# Substitutions in a minibinder against a Flavobacterium histidine kinase

The starting design is a 64-residue minibinder that lays its second and third helices against a mostly helical patch of a Flavobacterium histidine kinase. All structures and outcomes here come from a structural model, and are likely but unverified.

Target sequence: MSQNINILIVDDHPFIIIGYQNAITRFPNKKYSFTITKASDCKTGYEAIMNPEGTVFDIALLDISMPVYEEKNIQTGEDLAKLLKQVSPDCKTVLLTMHSEGLKVQKVIEEIDPLGLVIKNDLTYDNMILALTTILKGEQYYSESVINYLNQMQKEKVYVDVFDKKILHYLNKGIIADDVALYIPLSSASVRTRVENMKELIGKKGCTNEELIKEAKENGMMLK

Starting binder: DPEADEVLRTKGRDAAQVFVVREILRLNAEVEESLRTGRGTPAEIARKERRIDTLERMLFELLR

The predicted pose of the binder on its target:
């Protein structure tokens, strides 16, 4: 009485595919059985996803960096993930990469919101099994290096947070910066610091608050 | 796995990857054949399964 799970693996490294396949087929919980479809590049990945007579995938393991499939504007595993969200929204997508670059990690999370995000150098056999267990429950899995990056970004405030967005909201309504503290639970000094940090974040240290608002609108930093 | 460790030591990381992958595929095929035909004892199958586990762990380390 096992539940069959259809998994797509897209990666251009054949030994990685074999390693993932073997770990999946030896998954210790007999509640599940697995059917694995393998693709070695974005083109064959696209074809597997779009095949009208093919498998509807429950999980997709996608390498972010693969050879380009220009005819369909599928450049990376990120693009395949976006495709899956459109054509198979119930598919649980896990993105894998050899390297973490901070801005790329943040962009992937914001644009794709994958259920899993894994730096391949973080993977051992045991944490591959843990990741699969977590994903099967429908829960988010980020590997250790991703979590460390996100914690560092929060500490360094390289994102706008909800208070930053509230500050931008009141500035956009014409409330002067000195008065914004009347509307949110922050000191005037904290508001000023946050405004200057946001100007630095957009690369325009010393700009006017009006310039900051213009850039914030263009960069999606505003409250919806 | 002593055999894979020796390959790693004497022939390097790439050769060890190839060896480990080939052994995993071979052992999986042997287990499948034993299950299909009924030949082989449960203990023999369990030993092969344990070696596959050991080789799989090494493969993940070699691929990082």
């Amino acid at each position: 009485m096992s539940q069959n799970i259809n998994i797509l693996i897209v990666d251009d490294h054949p030994f990685i595919i074999i390693g993932y396949q073997n770990a999946i087929t030896r998954f210790p919980n007999k509640k599940y059985s697995f059917t694995i479809t393998k693709a070695s590049d974005c083109k064959t990945g696209y074809e597997a996803i779009m095949n009208p007579e093919g498998t509807v995938f429950d999980i997709a393991l996608l390498d972010i960096s693969m050879p380009v499939y220009e005819e369909k504007n599928i450049q990376t595993g990120e693009d395949l993930a976006k495709l899956l969200k459109q054509v198979s929204p119930d598919c649980k997508t896990v993105l894998l990469t050899m390297h973490s670059e901070g801005l790329k990690v943040q962009k992937v999370i914001e644009e794709i919101d994958p259920l899993g995000l894994v730096i391949k150098n973080d993977l051992t056999y045991d944490n591959m099994i843990l990741a699969l267990t977590t994903i099967l429950k429908g829960e988010q899995y980020y590997s250790e290096s991703v979590i460390n990056y996100l914690n560092q970004m929060q500490k360094e405030k390289v994102y706008v947070d909800v208070f930053d967005k509230k500050i931008l909201h009141y500035l956009n309504k014409g409330i002067i910066a000195d008065d914004v503290a009347l509307y949110i639970p922050l000191s005037s000094a904290s508001v000023r610091t946050r405004v200057e940090n946001m100007k630095e974040l957009i690369g325009k240290k010393g700009c006017t608050n009006e310039e900051l608002i213009k850039e914030a609108k263009e960069n999606g930093m505003m409250l919806k | 796995d002593p055999e894979a460790d020796e390959v790693l030591r004497t022939k390097g990381r790439d050769a060890a990857q190839v060896f480990v992958v080939r052994e995993i595929l071979r052992l999986n095929a042997e287990v499948e054949e034993s299950l299909r035909t009924g030949r082989g004892t449960p203990a023999e199958i369990a030993r092969k399964e344990r070696r596959i586990d050991t080789l799989e762990r090494m493969l993940f380390e070699l691929l990082r």

Helix 2 of the binder covers target F15, I18 and N22. Helix 3 runs from target R26, past Y125, to I16. Each step alters the incumbent, meaning the best design so far, and every substitution is in the binder.

## Step 1: I24V and E49V

Would you keep the I24V, E49V variant or drop it?

Prediction: Drop it; modelled binding suffers greatly. I24 in helix 2 rests against target N22, and E49 in helix 3 forms a salt bridge with target R26. Valine shortens the first and removes the second's charge. The variant cannot be placed reliably, and either change could be responsible.

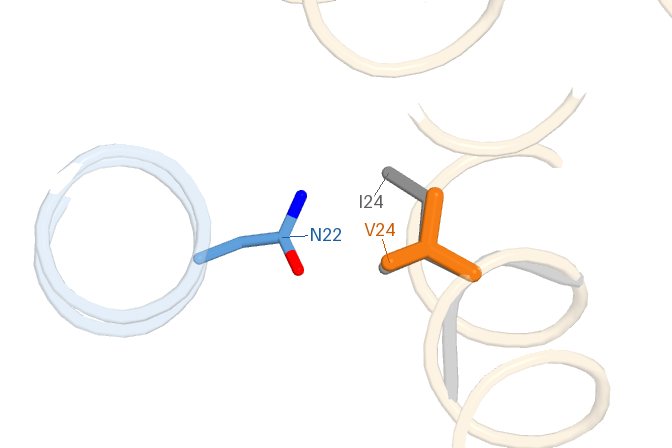
I24V near target N22, overlaid on the incumbent's pose, with the old side chain gray, the new one orange and target residues blue. In every panel, a dashed line is a polar contact in that particular model; the description keeps to bonds found in a majority of the models.

## Step 2: N28Y and F60L

Do N28Y and F60L favour or disfavour predicted binding?

Prediction: They strongly disfavour it, leaving the pose uncertain. N28 in helix 2 hydrogen-bonds to target N22, while F60 in helix 3 nestles among target G19, Y20, A23, L123, T124, Y125 and M128. Tyrosine may be too bulky, or leucine too small.

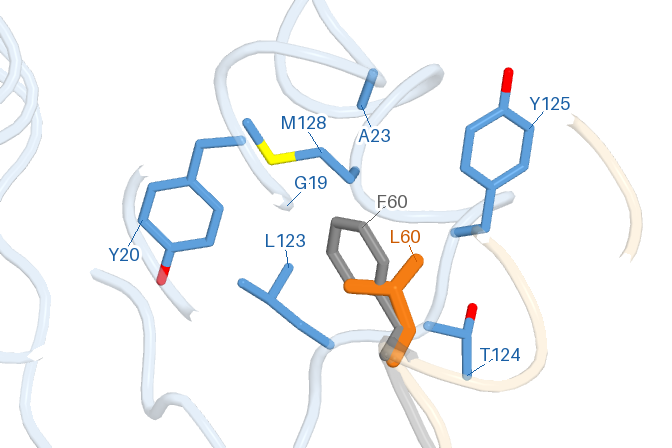
F60L overlaid on the incumbent's pose, among target G19, Y20, A23, L123, T124, Y125 and M128.

## Step 3: Q17M

Is Q17M expected to enhance binding?

Prediction: No, it reduces modelled binding. Both side chains lie against target F15 from helix 2, and binder E56 even gains a salt bridge to target R26. These contacts do not explain the loss.

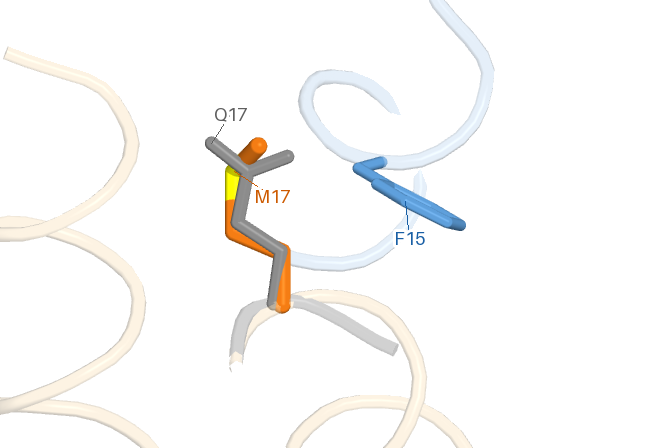
Q17M beside target F15.

## Step 4: I24Y

Gain, loss or no change from I24Y?

Prediction: A large loss, with no dependable pose. Isoleucine fits against target N22, where a long aromatic side chain may lack room.

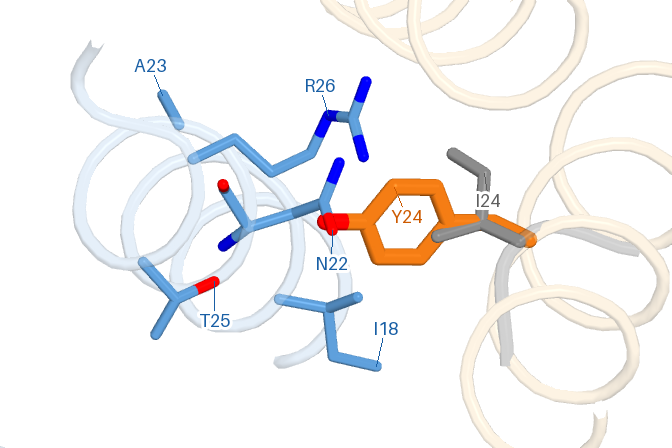
I24Y overlaid on the incumbent's pose, near target I18, N22, A23, T25 and R26.

## Step 5: F60D and R64M

Should F60D with R64M be kept or dropped?

Prediction: Drop it; computed binding falls sharply and no clear pose emerges. Aspartate puts charge into F60's largely nonpolar pocket, which is probably costly. However, the terminal R64, which touches target N121, changes too, so blame cannot be assigned.

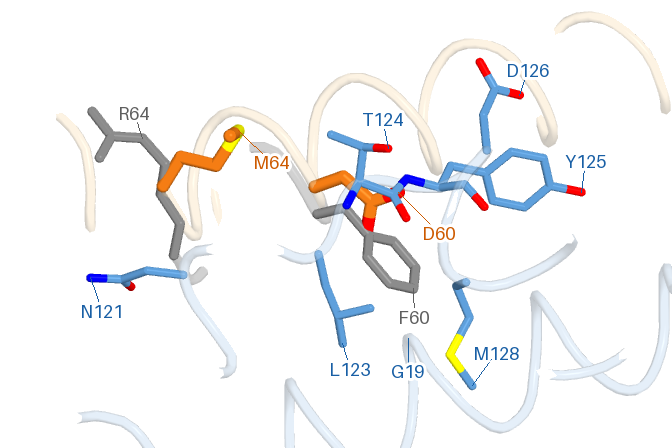
F60D and R64M overlaid on the incumbent's pose, near target G19, N121, L123 to D126 and M128.

## Step 6: E61A

Does E61A favour or disfavour modelled binding?

Prediction: It strongly disfavours it, and the placement becomes unreliable. E61 in helix 3 only grazes target T124, too little contact to explain the effect.

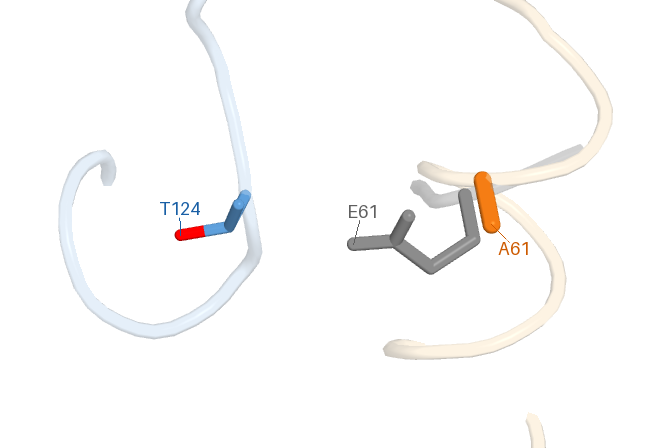
E61A beside target T124.

## Step 7: R57F

Does R57F enhance predicted binding?

Prediction: No, it reduces it. R57 in helix 3 leans on target Y125 and pairs with target D126. Phenylalanine makes no lasting contact and the binder sits differently, suggesting that the salt bridge helps set the pose.

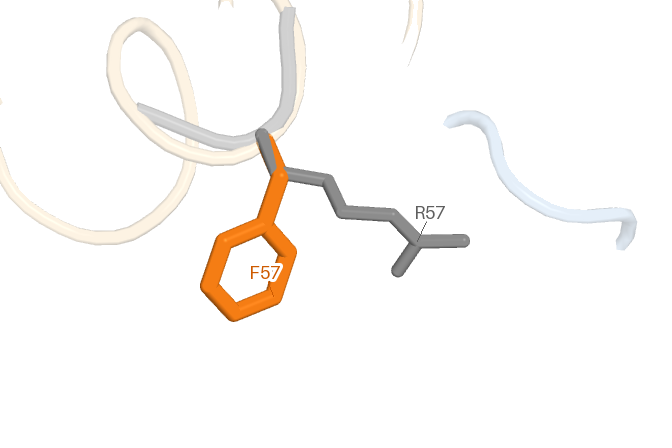
R57F with the old binder overlaid on the new pose, and no target residue close enough to draw.

## Step 8: Q17E

Is Q17E a gain, a loss or neither?

Prediction: A large loss, without a trustworthy pose. Glutamate keeps glutamine's shape but brings a negative charge to target F15's ring. That may be unwelcome, though neutral methionine also loses here, so charge is not the whole story.

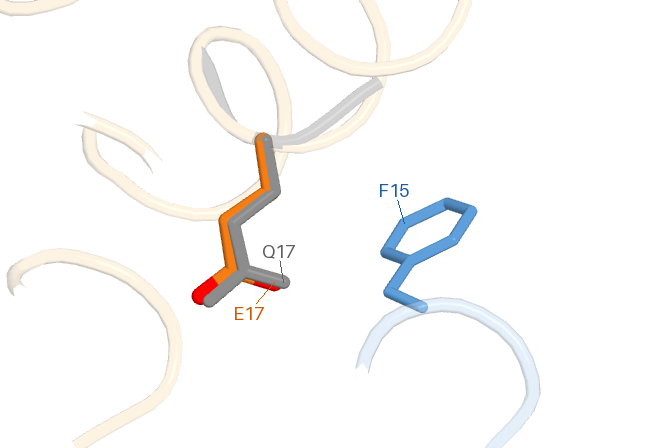
Q17E overlaid on the incumbent's pose, beside target F15.

## Step 9: E61K and R64K

Would you keep E61K with R64K?

Prediction: Drop it; expected binding suffers badly, and the pose is unresolved. One lysine reverses the charge near target T124, and the other replaces the broad arginine tip near target N121. Their effects cannot be separated.

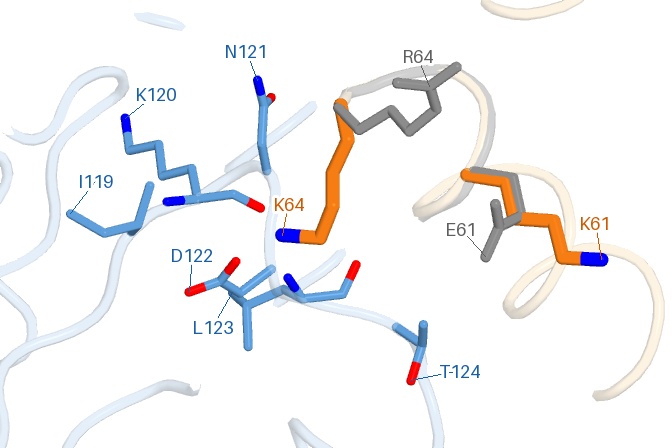
R64K and E61K overlaid on the incumbent's pose, near target I119 to T124.

## Step 10: E49D

Does E49D favour or disfavour computed binding?

Prediction: It favours it, and this variant becomes the incumbent. Aspartate retains both the salt bridge and the backbone hydrogen bond with target R26. The shorter side chain may hold the pairing with less flexibility, but the contacts alone show no reason for the gain.

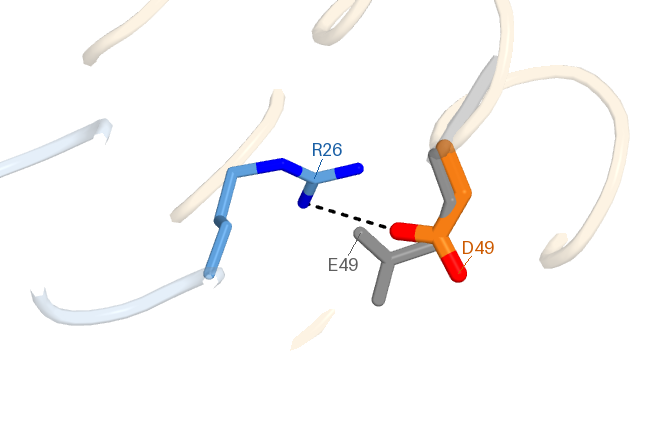
E49D beside target R26.

## Step 11: D14S

Is D14S expected to enhance binding?

Prediction: No, modelled binding drops steeply and the pose is in doubt. D14 in helix 2 has no persistent target contact, so any role is probably indirect, perhaps in stabilising the binder's helix.

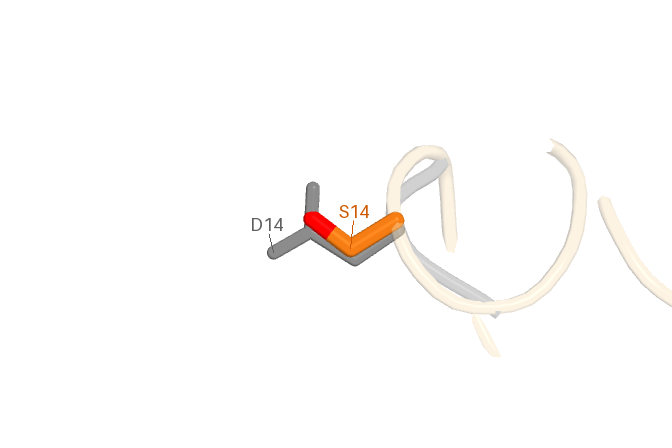
D14S overlaid on the incumbent's pose, with no target residue close enough to draw.

## Step 12: D49E and E61R

Gain, loss or no change from D49E with E61R?

Prediction: A large loss, with no reliable placement. D49E restores the original partner of target R26, so this is the starting design plus E61R. Since the start has a defined pose, arginine near target T124 is the likely cause.

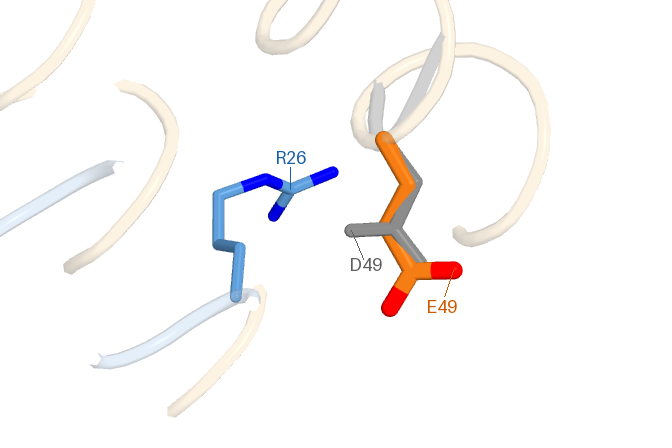
D49E overlaid on the incumbent's pose, beside target R26.

## Step 13: L63F

Keep L63F or drop it?

Prediction: Drop it; computed binding suffers greatly and no pose stands out. L63, at the end of helix 3, fits against target F15 and I16. Phenylalanine is also nonpolar, but its rigid ring may crowd them.

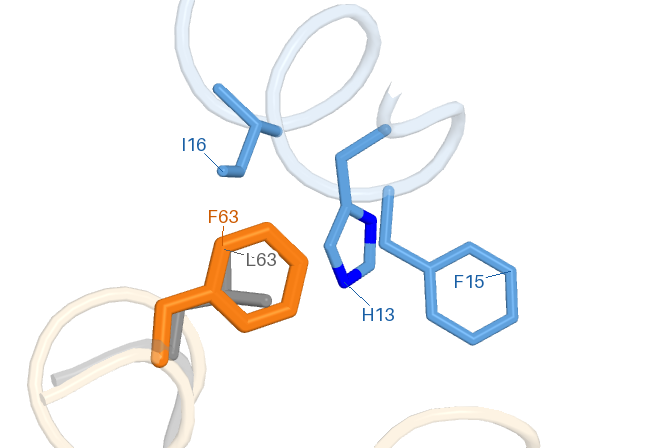
L63F overlaid on the incumbent's pose, near target H13, F15 and I16.

## Step 14: I52T

Does I52T favour or disfavour predicted binding?

Prediction: It strongly disfavours it, leaving the placement uncertain. I52 in helix 3 lies against target R26. Smaller, more polar threonine probably supports that long side chain less well.

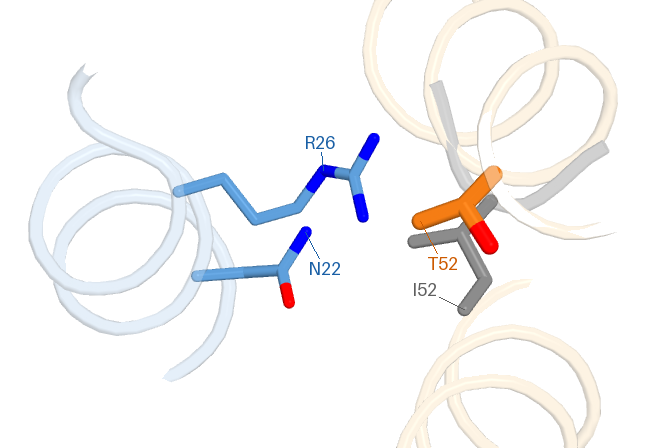
I52T near target N22 and R26.

## Step 15: R64Q

Does R64Q enhance modelled binding?

Prediction: No, it greatly reduces it, with no convincing pose. In the current incumbent, R64 hydrogen-bonds to the backbone of target N121. Glutamine can donate such a bond, but may lack the reach or charge.

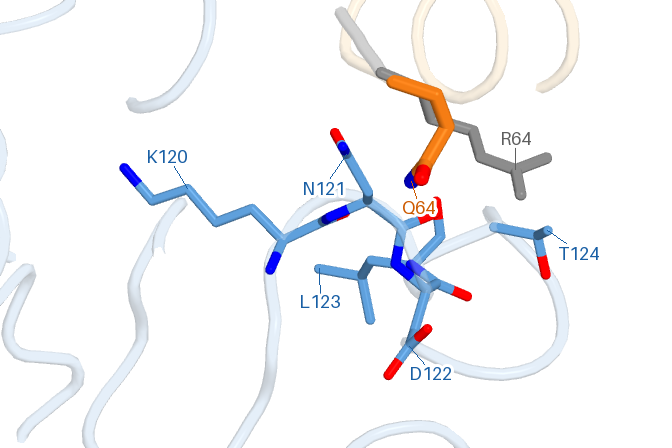
R64Q overlaid on the incumbent's pose, near target K120 to T124.

## Step 16: V21S

Is V21S a gain, a loss or neither?

Prediction: A large loss. Like valine, serine touches target F15 and I18 from helix 2. Its small polar side chain presumably covers this oily patch poorly, so the same neighbours need not mean equally good packing.

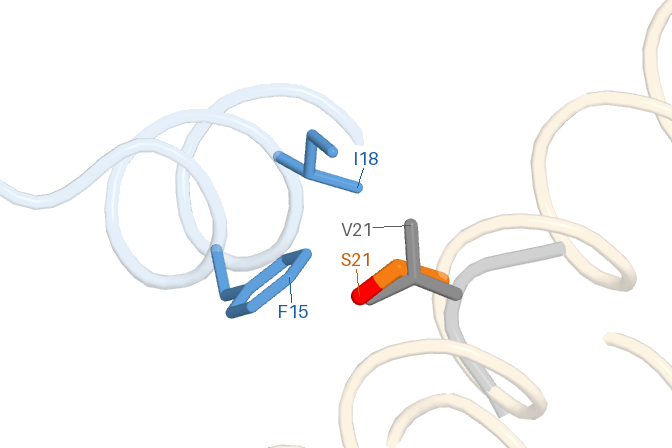
V21S beside target F15 and I18.

## Step 17: D53E and E56L

Would you keep or drop D53E with E56L?

Prediction: Keep it; modelled binding improves greatly, making this the incumbent. In helix 3, position 53 trades its salt bridge with target R26 for packing on target Y125. L56 still meets target G19, N22 and Y125, but gives up E56's hydrogen bonds to target N22 and the A23 backbone. Leucine may avoid the cost of burying a charge, though neither substitution is tested alone.

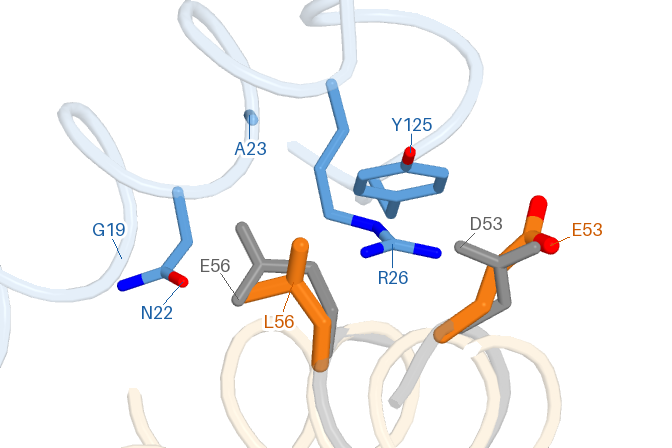
E56L and D53E near target G19, N22, A23, R26 and Y125.

## The final design

The best design carries E49D, D53E and E56L. It has a confidently modelled interface and is predicted to bind far better than the start.

Final binder: DPEADEVLRTKGRDAAQVFVVREILRLNAEVEESLRTGRGTPAEIARKDRRIETLLRMLFELLR

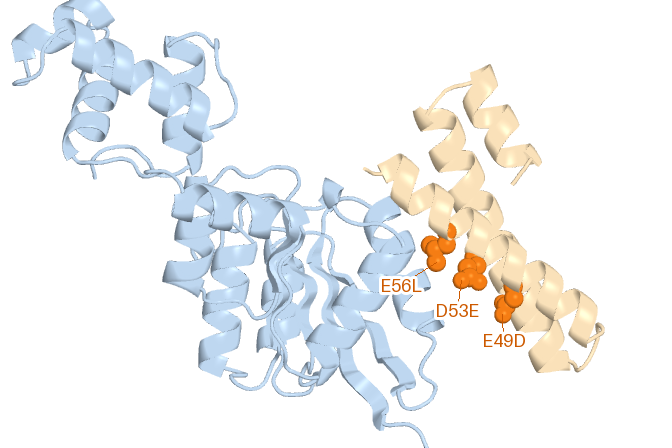
The final complex, with the target pale blue, the binder pale orange and side chains that differ from the start as orange spheres.

## What this target wants from a binder

The predictions favour a well-fitted nonpolar centre: binder V21 and L63 on the target's F15, I16 and I18 patch, L56 over target G19, and F60 in the pocket beside target Y125. Around it, they favour D49 and I52 at target R26, E53 against target Y125, R57 paired with target D126, and R64 reaching target N121. Binder N28 retains its hydrogen bond to target N22. Positions 28, 53, 56 and 60 change only in pairs, so their individual needs are less certain.

The predictions argue against small polar residues at binder positions 21 and 52, aromatic rings at 24, 57 and 63, and methionine or glutamate in place of Q17. They also favour leaving binder D14 and E61 alone, although neither has much contact with the target.